Mutational analysis of a minibinder against a SUI1 domain-containing protein

The target was a SUI1 domain-containing protein from the diatom group Bacillariophycidae, and the sequence used may represent one domain of it. The binding site combined acidic loops, a partly hydrophobic surface formed by neighbouring helices, and a phenylalanine near the N terminus. All structures and binding outcomes reported here came from computation, and none was measured in an experiment.

Target sequence: MVDAFEDAGDNAGGNAEEKVHVRVQQRNGRKCITTVAGLADDLDVKRICKAFKKNFSCNGAVQKDEEVGEVIQLSGDQRTNVKDFLVDQEICHGESIVLHGF

Starting binder sequence: NRVLKELKEALKIAKRQIKEVEKKYGENFKGYFQLNRVANRIEQLIKRSERILSKKMSKKERKRKERRIRRRLRRYKREFEEILRRAYNQ

Predicted structure:
């Protein structure tokens, strides 16, 4: 049996077509939320969420989803702010980020 | 056991270095999140290594697995140092 340790690979964890999905969803009334899903599992998602809250002056929390893992939820429409931050901080490439609208 | 101590010491050093850079430059330096990413990889390596090395195995097999773990740690240390070096060249 091959050692799973070596088979875990040294790759930056990139599968073809792996994307970061940034979605806005309408809540009741005039408010919306932005969700960020698909961040690599070796990233410190809580620290990224904290930075989002600080830099965008919004509320935010990290939620666990059984199917997609950790998801950042932010108050308001933060799609552009999230994309710009992730690219500027070299957390991911722009072509890896998919913005989903209304 | 000794390999696990090496891994845990490396994680402690990495976290200390991240705190030092954070204190000096704040969270705004390029590479801050990537340094934390490498520290997370070391932590994941610790958890995985604990599982692997808790199993009964021959002395030869244990030595082979420990060598693979050390090789992975050396690669993470190099990546960490490279990120720090690039940050100082901003």
């Amino acid at each position: 049996m091959v050692d799973a340790f070596e088979d875990a690979g040294d790759n930056a964890g990139g599968n073809a077509e792996e994307k970061v999905h940034v979605r806005v969803q309408q809540r009741n009334g005039r408010k919306c939320i932005t969700t960020v899903a698909g961040l690599a599992d070796d990233l410190d998602v809580k620290r990224i969420c904290k930075a989002f809250k600080k830099n965008f002056s919004c509320n935010g929390a990290v939620q666990k989803d059984e199917e997609v893992g950790e998801v950042i939820q932010l108050s308001g429409d933060q799609r552009t702010n999230v994309k710009d931050f992730l690219v500027d901080q070299e957390i991911c490439h722009g072509e890896s980020i998919v913005l989903h609208g209304f | 056991n000794r390999v696990l101590k090496e891994l845990k010491e490396a994680l402690k050093i990495a976290k200390r270095q991240i705190k030092e850079v954070e204190k000096k430059y704040g969270e705004n330096f390029k590479g801050y999140f990537q340094l934390n990413r490498v520290a997370n990889r070391i932590e994941q390596l610790i958890k995985r290594s604990e599982r692997i090395l808790s199993k009964k195995m021959s002395k030869k097999e244990r030595k082979r697995k420990e060598r693979r773990i050390r090789r992975r740690l050396r690669r993470y240390k190099r990546e960490f140092e490279e990120i720090l070096r690039r940050a100082y060249n901003q």

The 90-residue binder initially met the target with its second and third helices. On helix 2, Phe33 lay against target Arg47, Ile48, Ala51, Phe85, Gln89 and Ile91, while Arg37, Asn40, Arg41 and Gln44 faced the target loop from Asp41 to Leu43. The end of helix 2 and part of helix 3 gathered around target Phe5. Each design was made from, and compared with, the best design so far, termed the incumbent. All mutations were in the binder.

1. Tyr32Lys + Asn36Tyr + Gln44Arg ranked far higher than the starting binder and became the incumbent. Arg44 kept the glutamine's hydrogen bond to the backbone of target Asp41, adding a salt bridge to that residue and packing against Asp42, as suits a long, positive side chain beside an acidic loop. Both Tyr32 and Asn36 had hydrogen-bonded to target Arg47, whereas Lys32 only grazed it and Tyr36 retained just the packing. Binder Glu27 and Asn28 also gained contacts with target Lys54 and Asn55, respectively. The improvement could not be assigned to any one mutation.

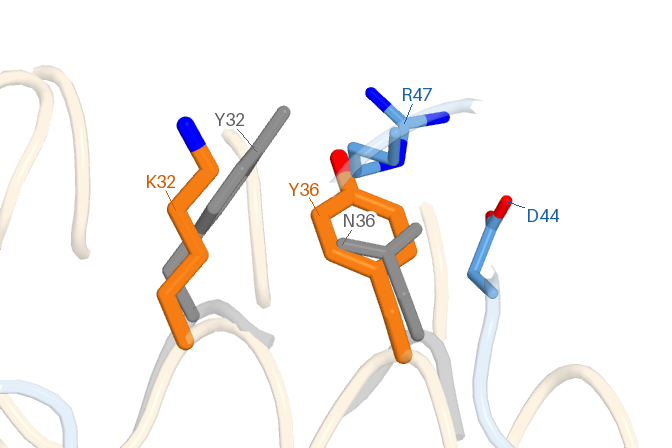
Asn36Tyr and Tyr32Lys near target Asp44 and Arg47, with old side chains in gray, new ones in orange and target residues in blue. Dashes in these pictures mark polar contacts in a single prediction; the discussion ignores those that don't recur across predictions.

2. Lys32Phe + Arg44Met + Arg48Glu ranked far lower and was discarded. Met44 still lay against target Asp42 but lost the salt bridge and hydrogen bond to Asp41. Glu48 gave up the arginine's contact with target Phe5, Phe32 remained marginal, and the links to target Lys54 and Asn55 disappeared. Removing positive charge and adding negative charge near an acidic surface probably contributed.

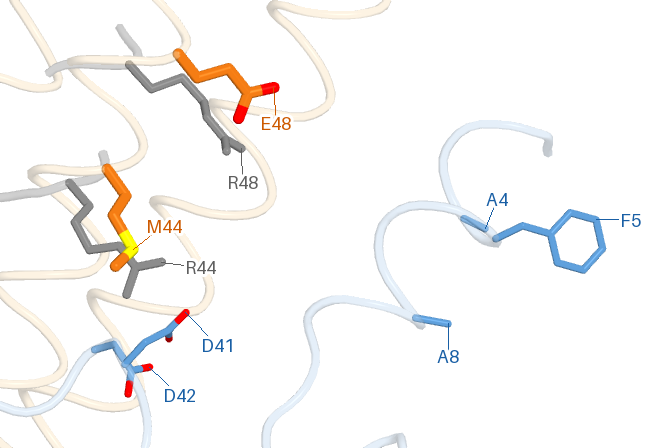
Arg44Met and Arg48Glu with target Phe5, Asp41 and Asp42.

3. Arg48Lys + Arg68Met ranked about level with the incumbent, which was retained. Lys48 rested on target Phe5 as the arginine had. Arg68 formed a salt bridge with target Asp3 in the incumbent, whereas Met68 scarcely reached that residue, suggesting that this charge pair was dispensable.

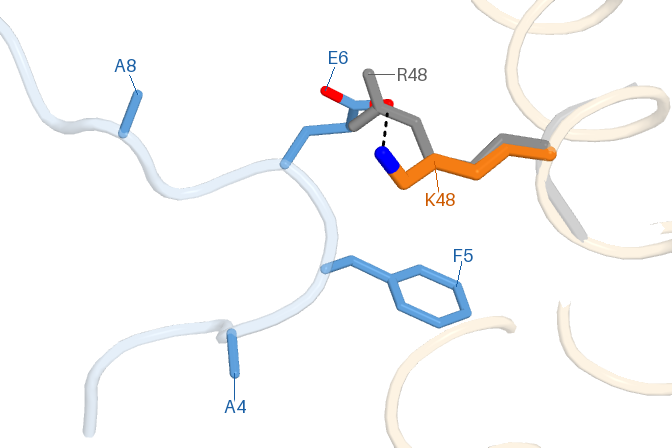
Arg48Lys beside target Ala4, Phe5, Glu6 and Ala8.

4. Arg48Lys + Arg75Lys left the ranking essentially unchanged and was not adopted. Lys48 preserved the contact with target Phe5, and Lys75 preserved the salt bridge with target Asp10. Lysine shares arginine's positive charge and aliphatic stem, which apparently sufficed at both positions.

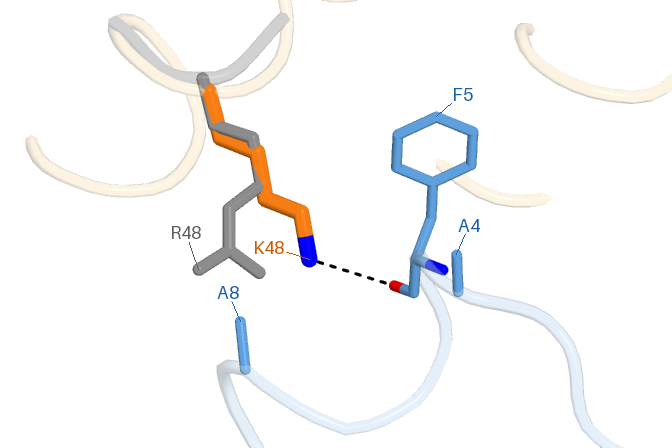
Arg48Lys with target Ala4, Phe5 and Ala8.

5. Arg41Lys + Arg44Ile + Arg68Val ranked far lower, so the incumbent stood. Lys41 stayed against target Asp42 without the arginine's salt bridge, and Ile44 had no stable contact with the acidic loop. Val68 lost the pairing with target Asp3 and only brushed Glu6. Because design 3 had tolerated losing that pairing, the changes at the acidic loop were the likelier cause.

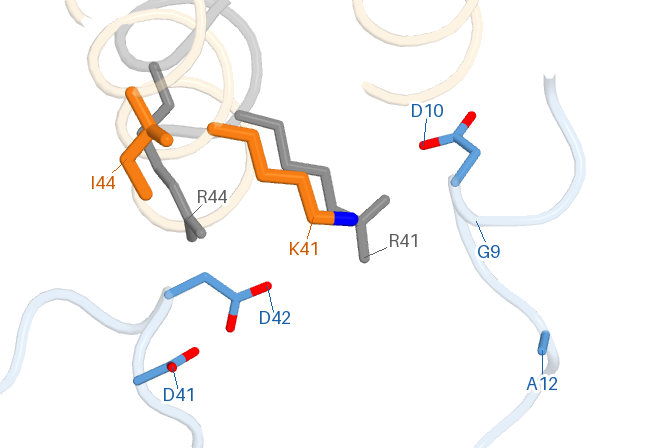
Arg41Lys and Arg44Ile near target Asp10, Asp41 and Asp42.

6. Gln34Leu + Arg68Met ranked higher, and both mutations were carried forward in a new incumbent. Leu34 replaced a hydrogen bond to the backbone of target Glu90 with packing against that residue. Met68 exchanged the salt bridge to target Asp3 for contact with Phe5, whose ring suits a flexible, nonpolar partner. In the binder loop before helix 2, the Phe29 backbone gained a hydrogen bond to target Gln89, and Lys30 settled against target Glu90. Arg68Met had brought no gain in design 3, which pointed to Leu34 or the combination, although neither mutation was tested alone.

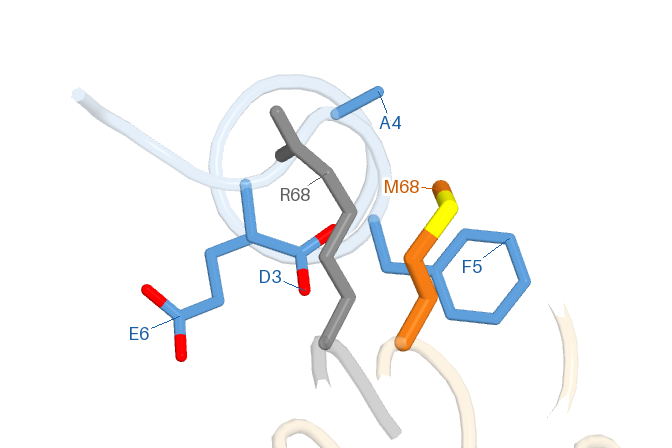
Arg68Met beside target Asp3, Ala4, Phe5 and Glu6.

7. With Asn28Asp + Arg48Lys, the design ranked about the same as the new incumbent and did not replace it. Asp28 kept the asparagine's hydrogen bonds to target Asn55 and Gln89 and added a salt bridge with Lys54, while binder Lys30 paired with target Glu90. However, Lys48 made no lasting contact with target Phe5, and the backbone bond from binder Phe29 was lost. These gains and losses may have offset each other.

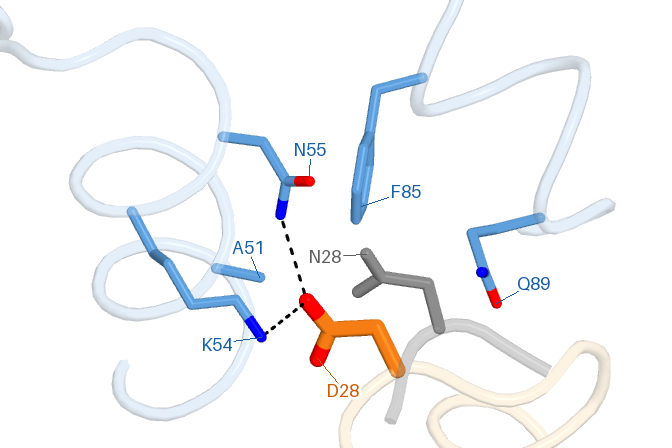
Asn28Asp with target Lys54, Asn55 and Gln89.

8. Arg41Tyr + Tyr76Lys ranked lower and was set aside. Arg41 had both packed and formed a salt bridge with target Asp42, but the uncharged tyrosine found no stable partner. Binder Arg44 also lost its packing against target Asp42, as did binder Leu34 against target Glu90. Position 76 gave up only a glancing contact with target Asp10, so the lost charge pair at position 41 seemed the more plausible explanation.

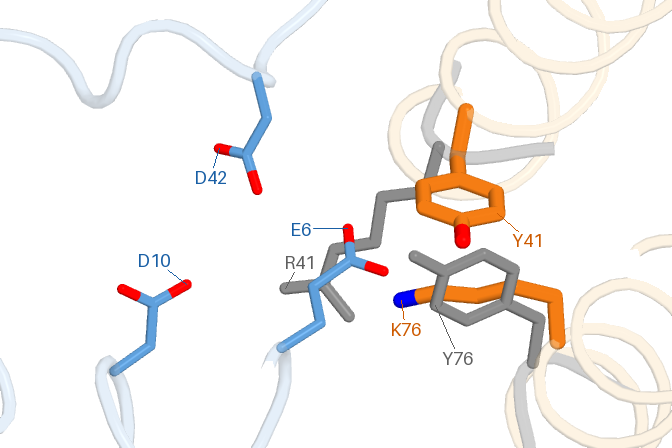
Arg41Tyr and Tyr76Lys near target Glu6, Asp10 and Asp42.

9. Phe29Tyr + Tyr76Asp ranked lower than the incumbent, which remained in place. Tyr29 lacked the backbone hydrogen bond to target Gln89. Its binder neighbours loosened too, with Asn28 losing its hydrogen bonds and Glu27 its packing against target Lys54. Asp76 made no persistent contact, and a new salt bridge between binder Arg86 and target Glu90 did not compensate. The added hydroxyl may have displaced the loop, although repulsion between Asp76 and target Asp10 was also possible.

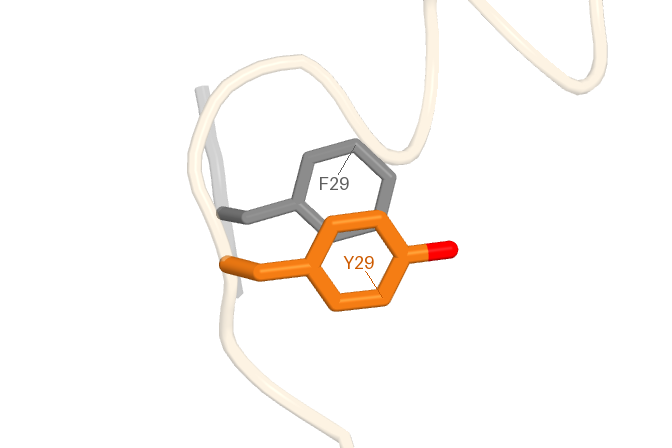
Phe29Tyr, with no target residue near enough to be drawn.

10. Lys12Arg + Asn28Asp + Arg48Lys produced no appreciable change in rank and was not kept. Position 12, on helix 1, had no stable target contact with either side chain. Asp28 maintained the hydrogen bonds to target Asn55 and Gln89, this time without a salt bridge to Lys54. As in design 7, Lys48 let go of target Phe5 while binder Lys30 paired with target Glu90.

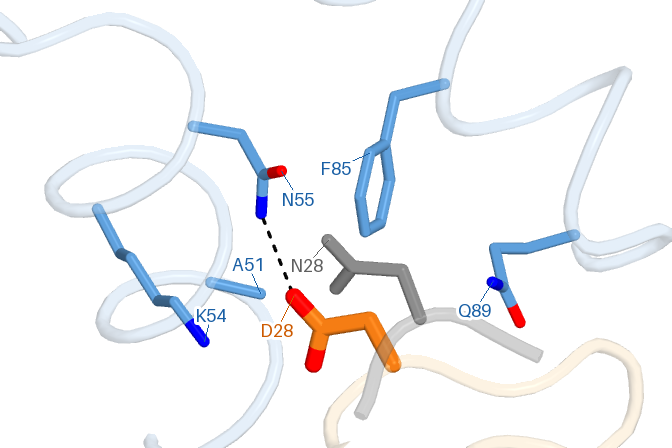
Asn28Asp among target Ala51, Lys54, Asn55, Phe85 and Gln89.

11. The design carrying Glu27Asp + Met68Leu ranked lower and was dropped. The shorter Asp27 kept the salt bridge with target Lys54 but no longer packed against it. Leu68 only skimmed target Phe5 and Glu6, and binder Phe29 lost its backbone bond to target Gln89. Both mutations preserved chemical character while reducing reach, suggesting that length mattered at one or both positions.

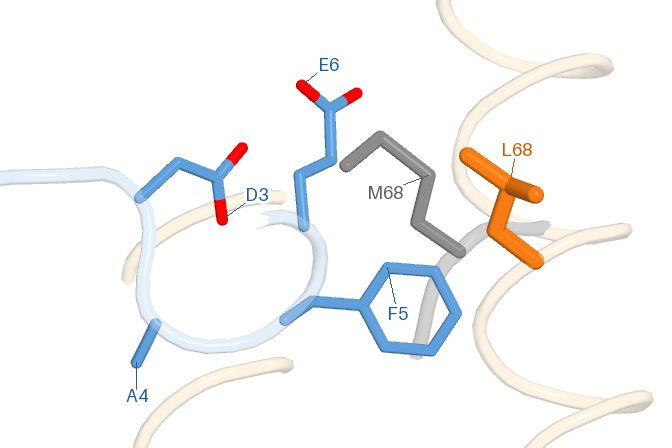
Met68Leu with target Asp3, Ala4, Phe5 and Glu6.

12. Arg37Asn + Arg41Tyr ranked far lower and was rejected. In the incumbent, both arginines formed salt bridges with target Asp42, and Arg37 also lay against target Leu43. The mutant could not be placed reliably on the target, so its contacts were unknown. The drop exceeded that of design 8, which shared Arg41Tyr, consistent with an additional cost of removing Arg37.

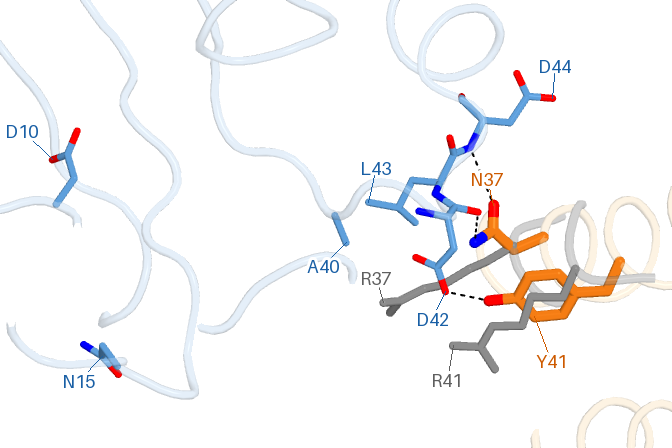
Arg37Asn and Arg41Tyr near target Asp42, Leu43 and Asp44.

13. Asn28Asp + Ile52Thr + Lys65Ile ranked on a par with the incumbent, which was kept. Asp28 again added a salt bridge with target Lys54, and the backbone of binder Gly31 bonded to target Gln89. Thr52 and Ile65 both packed against target Phe5, where Ile52 had been peripheral and Lys65 had made no stable contact. The contacts did not explain why these additions brought no benefit.

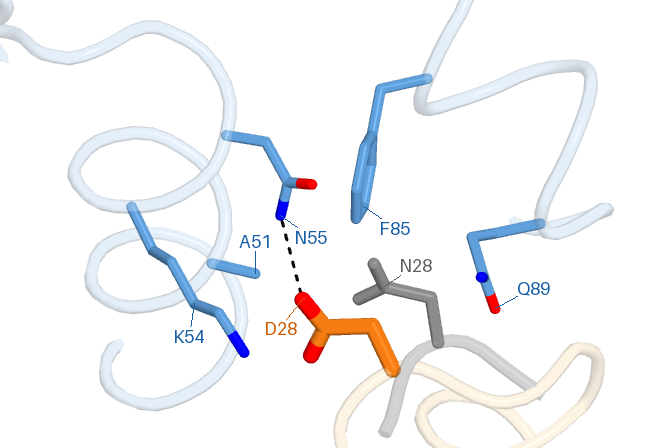
Asn28Asp beside target Lys54, Asn55 and Gln89.

14. For Arg37Lys + Asn40Phe + Arg75Asn, the rank was far lower, and the incumbent was unchanged. No dependable arrangement of the complex was predicted. The mutations removed the arginine that engaged target Asp42 and Leu43, the amide that hydrogen-bonded to the Asp42 backbone, and an arginine that by now only grazed target Glu6. Disruption at the acidic loop was a reasonable inference, but the effects of Lys37 and the bulky Phe40 could not be separated.

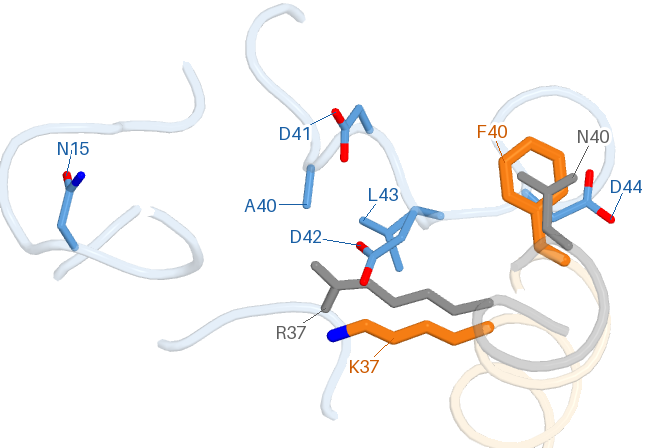
Arg37Lys and Asn40Phe with target Asp41, Asp42 and Leu43.

15. Phe29Ile + Arg71Met + Arg75Ala ranked far lower and went no further. Met71 lost the arginine's packing and salt bridge with target Asp3, and Ala75 had no stable partner. Ile29 resembled Tyr29 in design 9, in that the binder loop lost its hydrogen bonds to target Asn55 and Gln89 and its packing against Lys54. New polar contacts with target Arg47 and Glu90 did not make up the difference. Both the loosened loop and the reduced positive charge on helix 3 may have contributed.

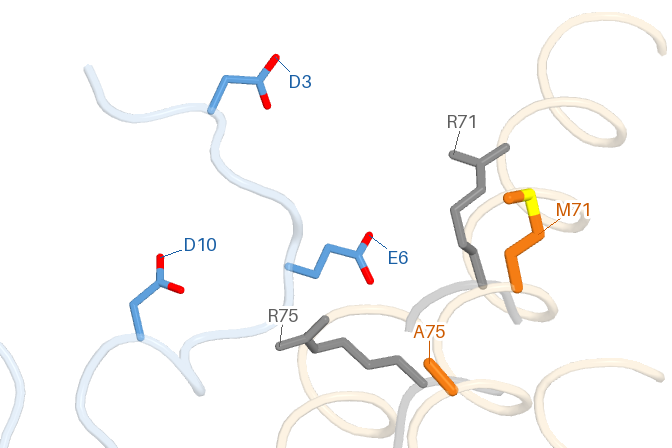
Arg71Met and Arg75Ala near target Asp3, Glu6 and Asp10.

16. Lys30Arg + Tyr76Asn ranked roughly equal to the incumbent and was not carried forward. Arg30 lay against target Glu90 as the lysine had, and Asn76 lost only the tyrosine's faint contact with target Asp10. The ring at position 76 thus appeared unnecessary, so designs 8 and 9 more likely reflected their other mutations or the introduction of a charge here.

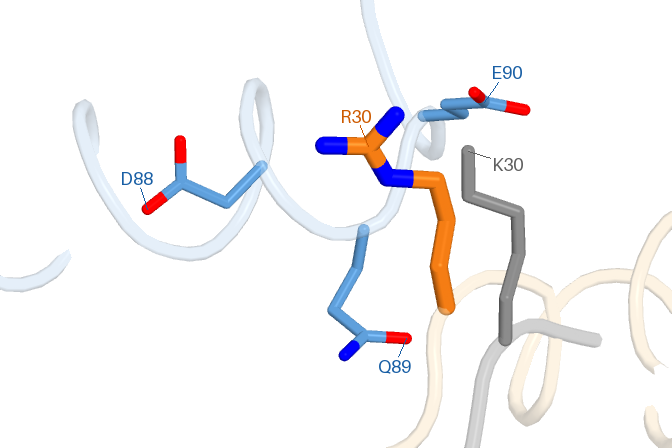
Lys30Arg beside target Asp88, Gln89 and Glu90.

17. Phe33Trp + Arg41His + Arg75Gln ranked far lower, leaving the incumbent in place. Trp33 touched the same target residues as the phenylalanine and added a hydrogen bond to Gln89, yet binder Phe29, Lys30 and Leu34 lost interactions with target Gln89 or Glu90. His41 made a hydrogen bond to target Asp42 in place of the salt bridge, and Gln75 hardly reached target Met1. The larger ring may have pushed its neighbours away, with the loss of charge at position 41 a further possible cause.

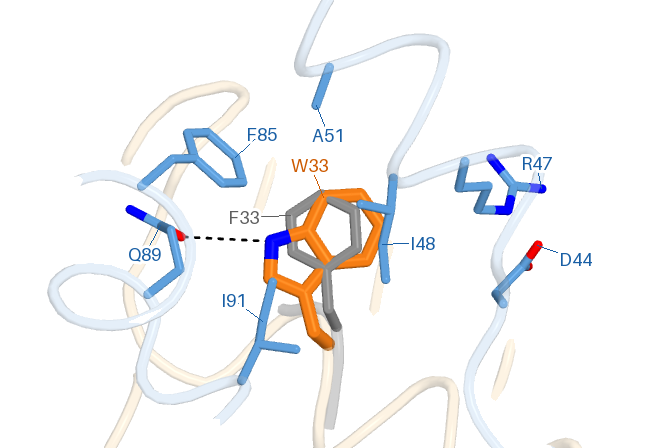
Phe33Trp among target Arg47, Ile48, Ala51, Phe85, Gln89 and Ile91.

18. Glu27Ala + Phe29Val + Phe33Ala ranked far lower and was not retained. Its position on the target was too uncertain for contacts to be assigned. Alanine could neither fill the largely hydrophobic patch occupied by binder Phe33 nor reproduce the salt bridge from Glu27 to target Lys54, and Val29 altered the loop that had bonded to target Gln89. Loss of the Phe33 ring was probably important, but it was not tested separately.

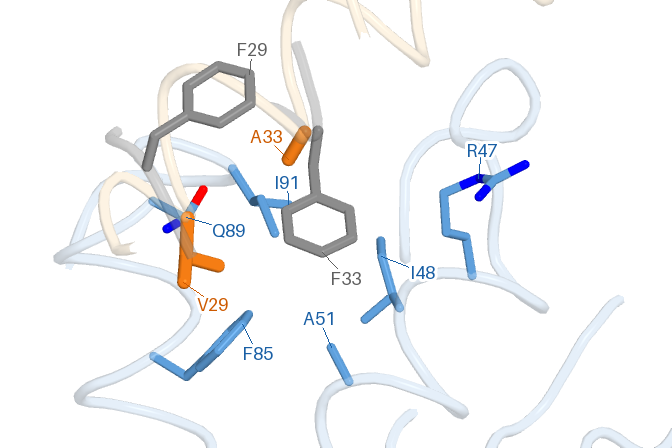
Phe33Ala and Phe29Val overlaid on the incumbent's pose, with target Arg47, Ile48, Ala51, Phe85, Gln89 and Ile91.

19. Asn40Leu + Leu45Val ranked lower, and the incumbent was kept. Leu40 packed against target Asp42, but its nonpolar side chain could not make the asparagine's hydrogen bond to that residue's backbone. Binder Phe29 also lost its bond to target Gln89. Neither Leu45 nor Val45 had a stable target contact at this stage, which suggested that the amide at position 40 mattered, although an effect of valine on the helix was not excluded.

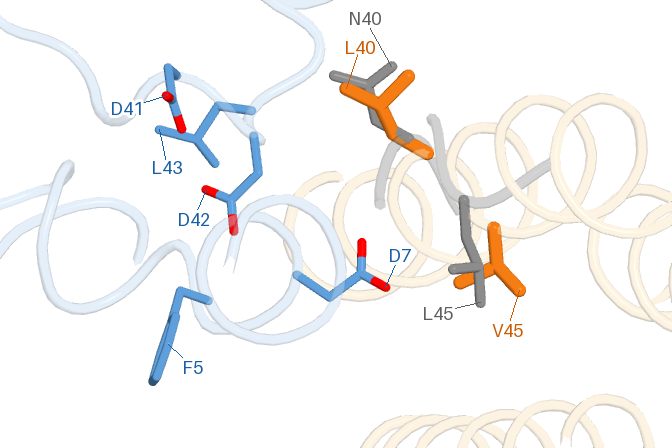
Asn40Leu and Leu45Val with target Phe5, Asp41, Asp42 and Leu43.

The best design overall was design 6, which carried Tyr32Lys + Gln34Leu + Asn36Tyr + Gln44Arg + Arg68Met. It ranked far higher than the starting binder, and its interface was predicted with confidence.

Final binder sequence: NRVLKELKEALKIAKRQIKEVEKKYGENFKGKFLLYRVANRIERLIKRSERILSKKMSKKERKRKERMIRRRLRRYKREFEEILRRAYNQ

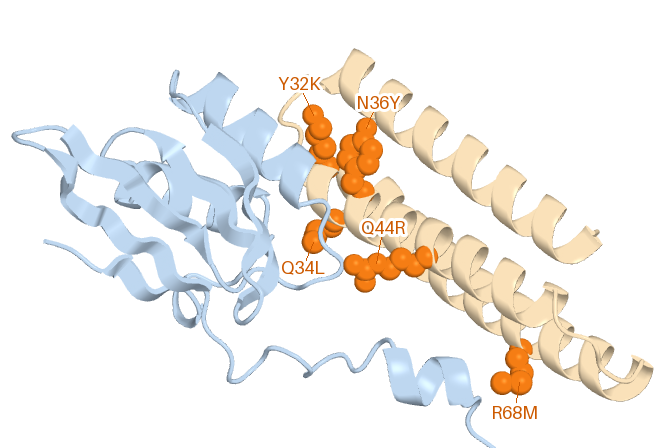
The whole final complex, with the target in pale blue, the binder in pale orange and side chains that differ from the start as orange spheres.

The predictions favored a binder that met the target's Asp41 and Asp42 with positive charge and hydrogen-bond donors, namely arginines at positions 37, 41 and 44 and asparagine at 40. They also favored Phe33 in the patch around target Ile48, Ala51, Phe85 and Ile91, flanked by Leu34 against target Glu90 and Tyr36 against target Arg47. In the preceding binder loop, the preferred arrangement had Glu27 reaching target Lys54, asparagine or aspartate at 28 bonding to target Asn55, Phe29 beside target Gln89, and lysine or arginine at 30. Near the target's N terminus, binder Met68, Ile69 and Arg72 covered Phe5, while binder Arg71 paired with Asp3. Binder positions 12, 52 and 65 tolerated the changes tried, as did 48 with lysine and 76 with asparagine.

The predictions disfavored designs that replaced the arginines or asparagine facing the acidic loop, changed the size of binder Phe33, substituted binder Phe29, or shortened positions 27 and 68 together. Extra contacts at the edge of the site were not sufficient to improve predicted binding. Because every design combined mutations, these preferences for individual positions remained inferences.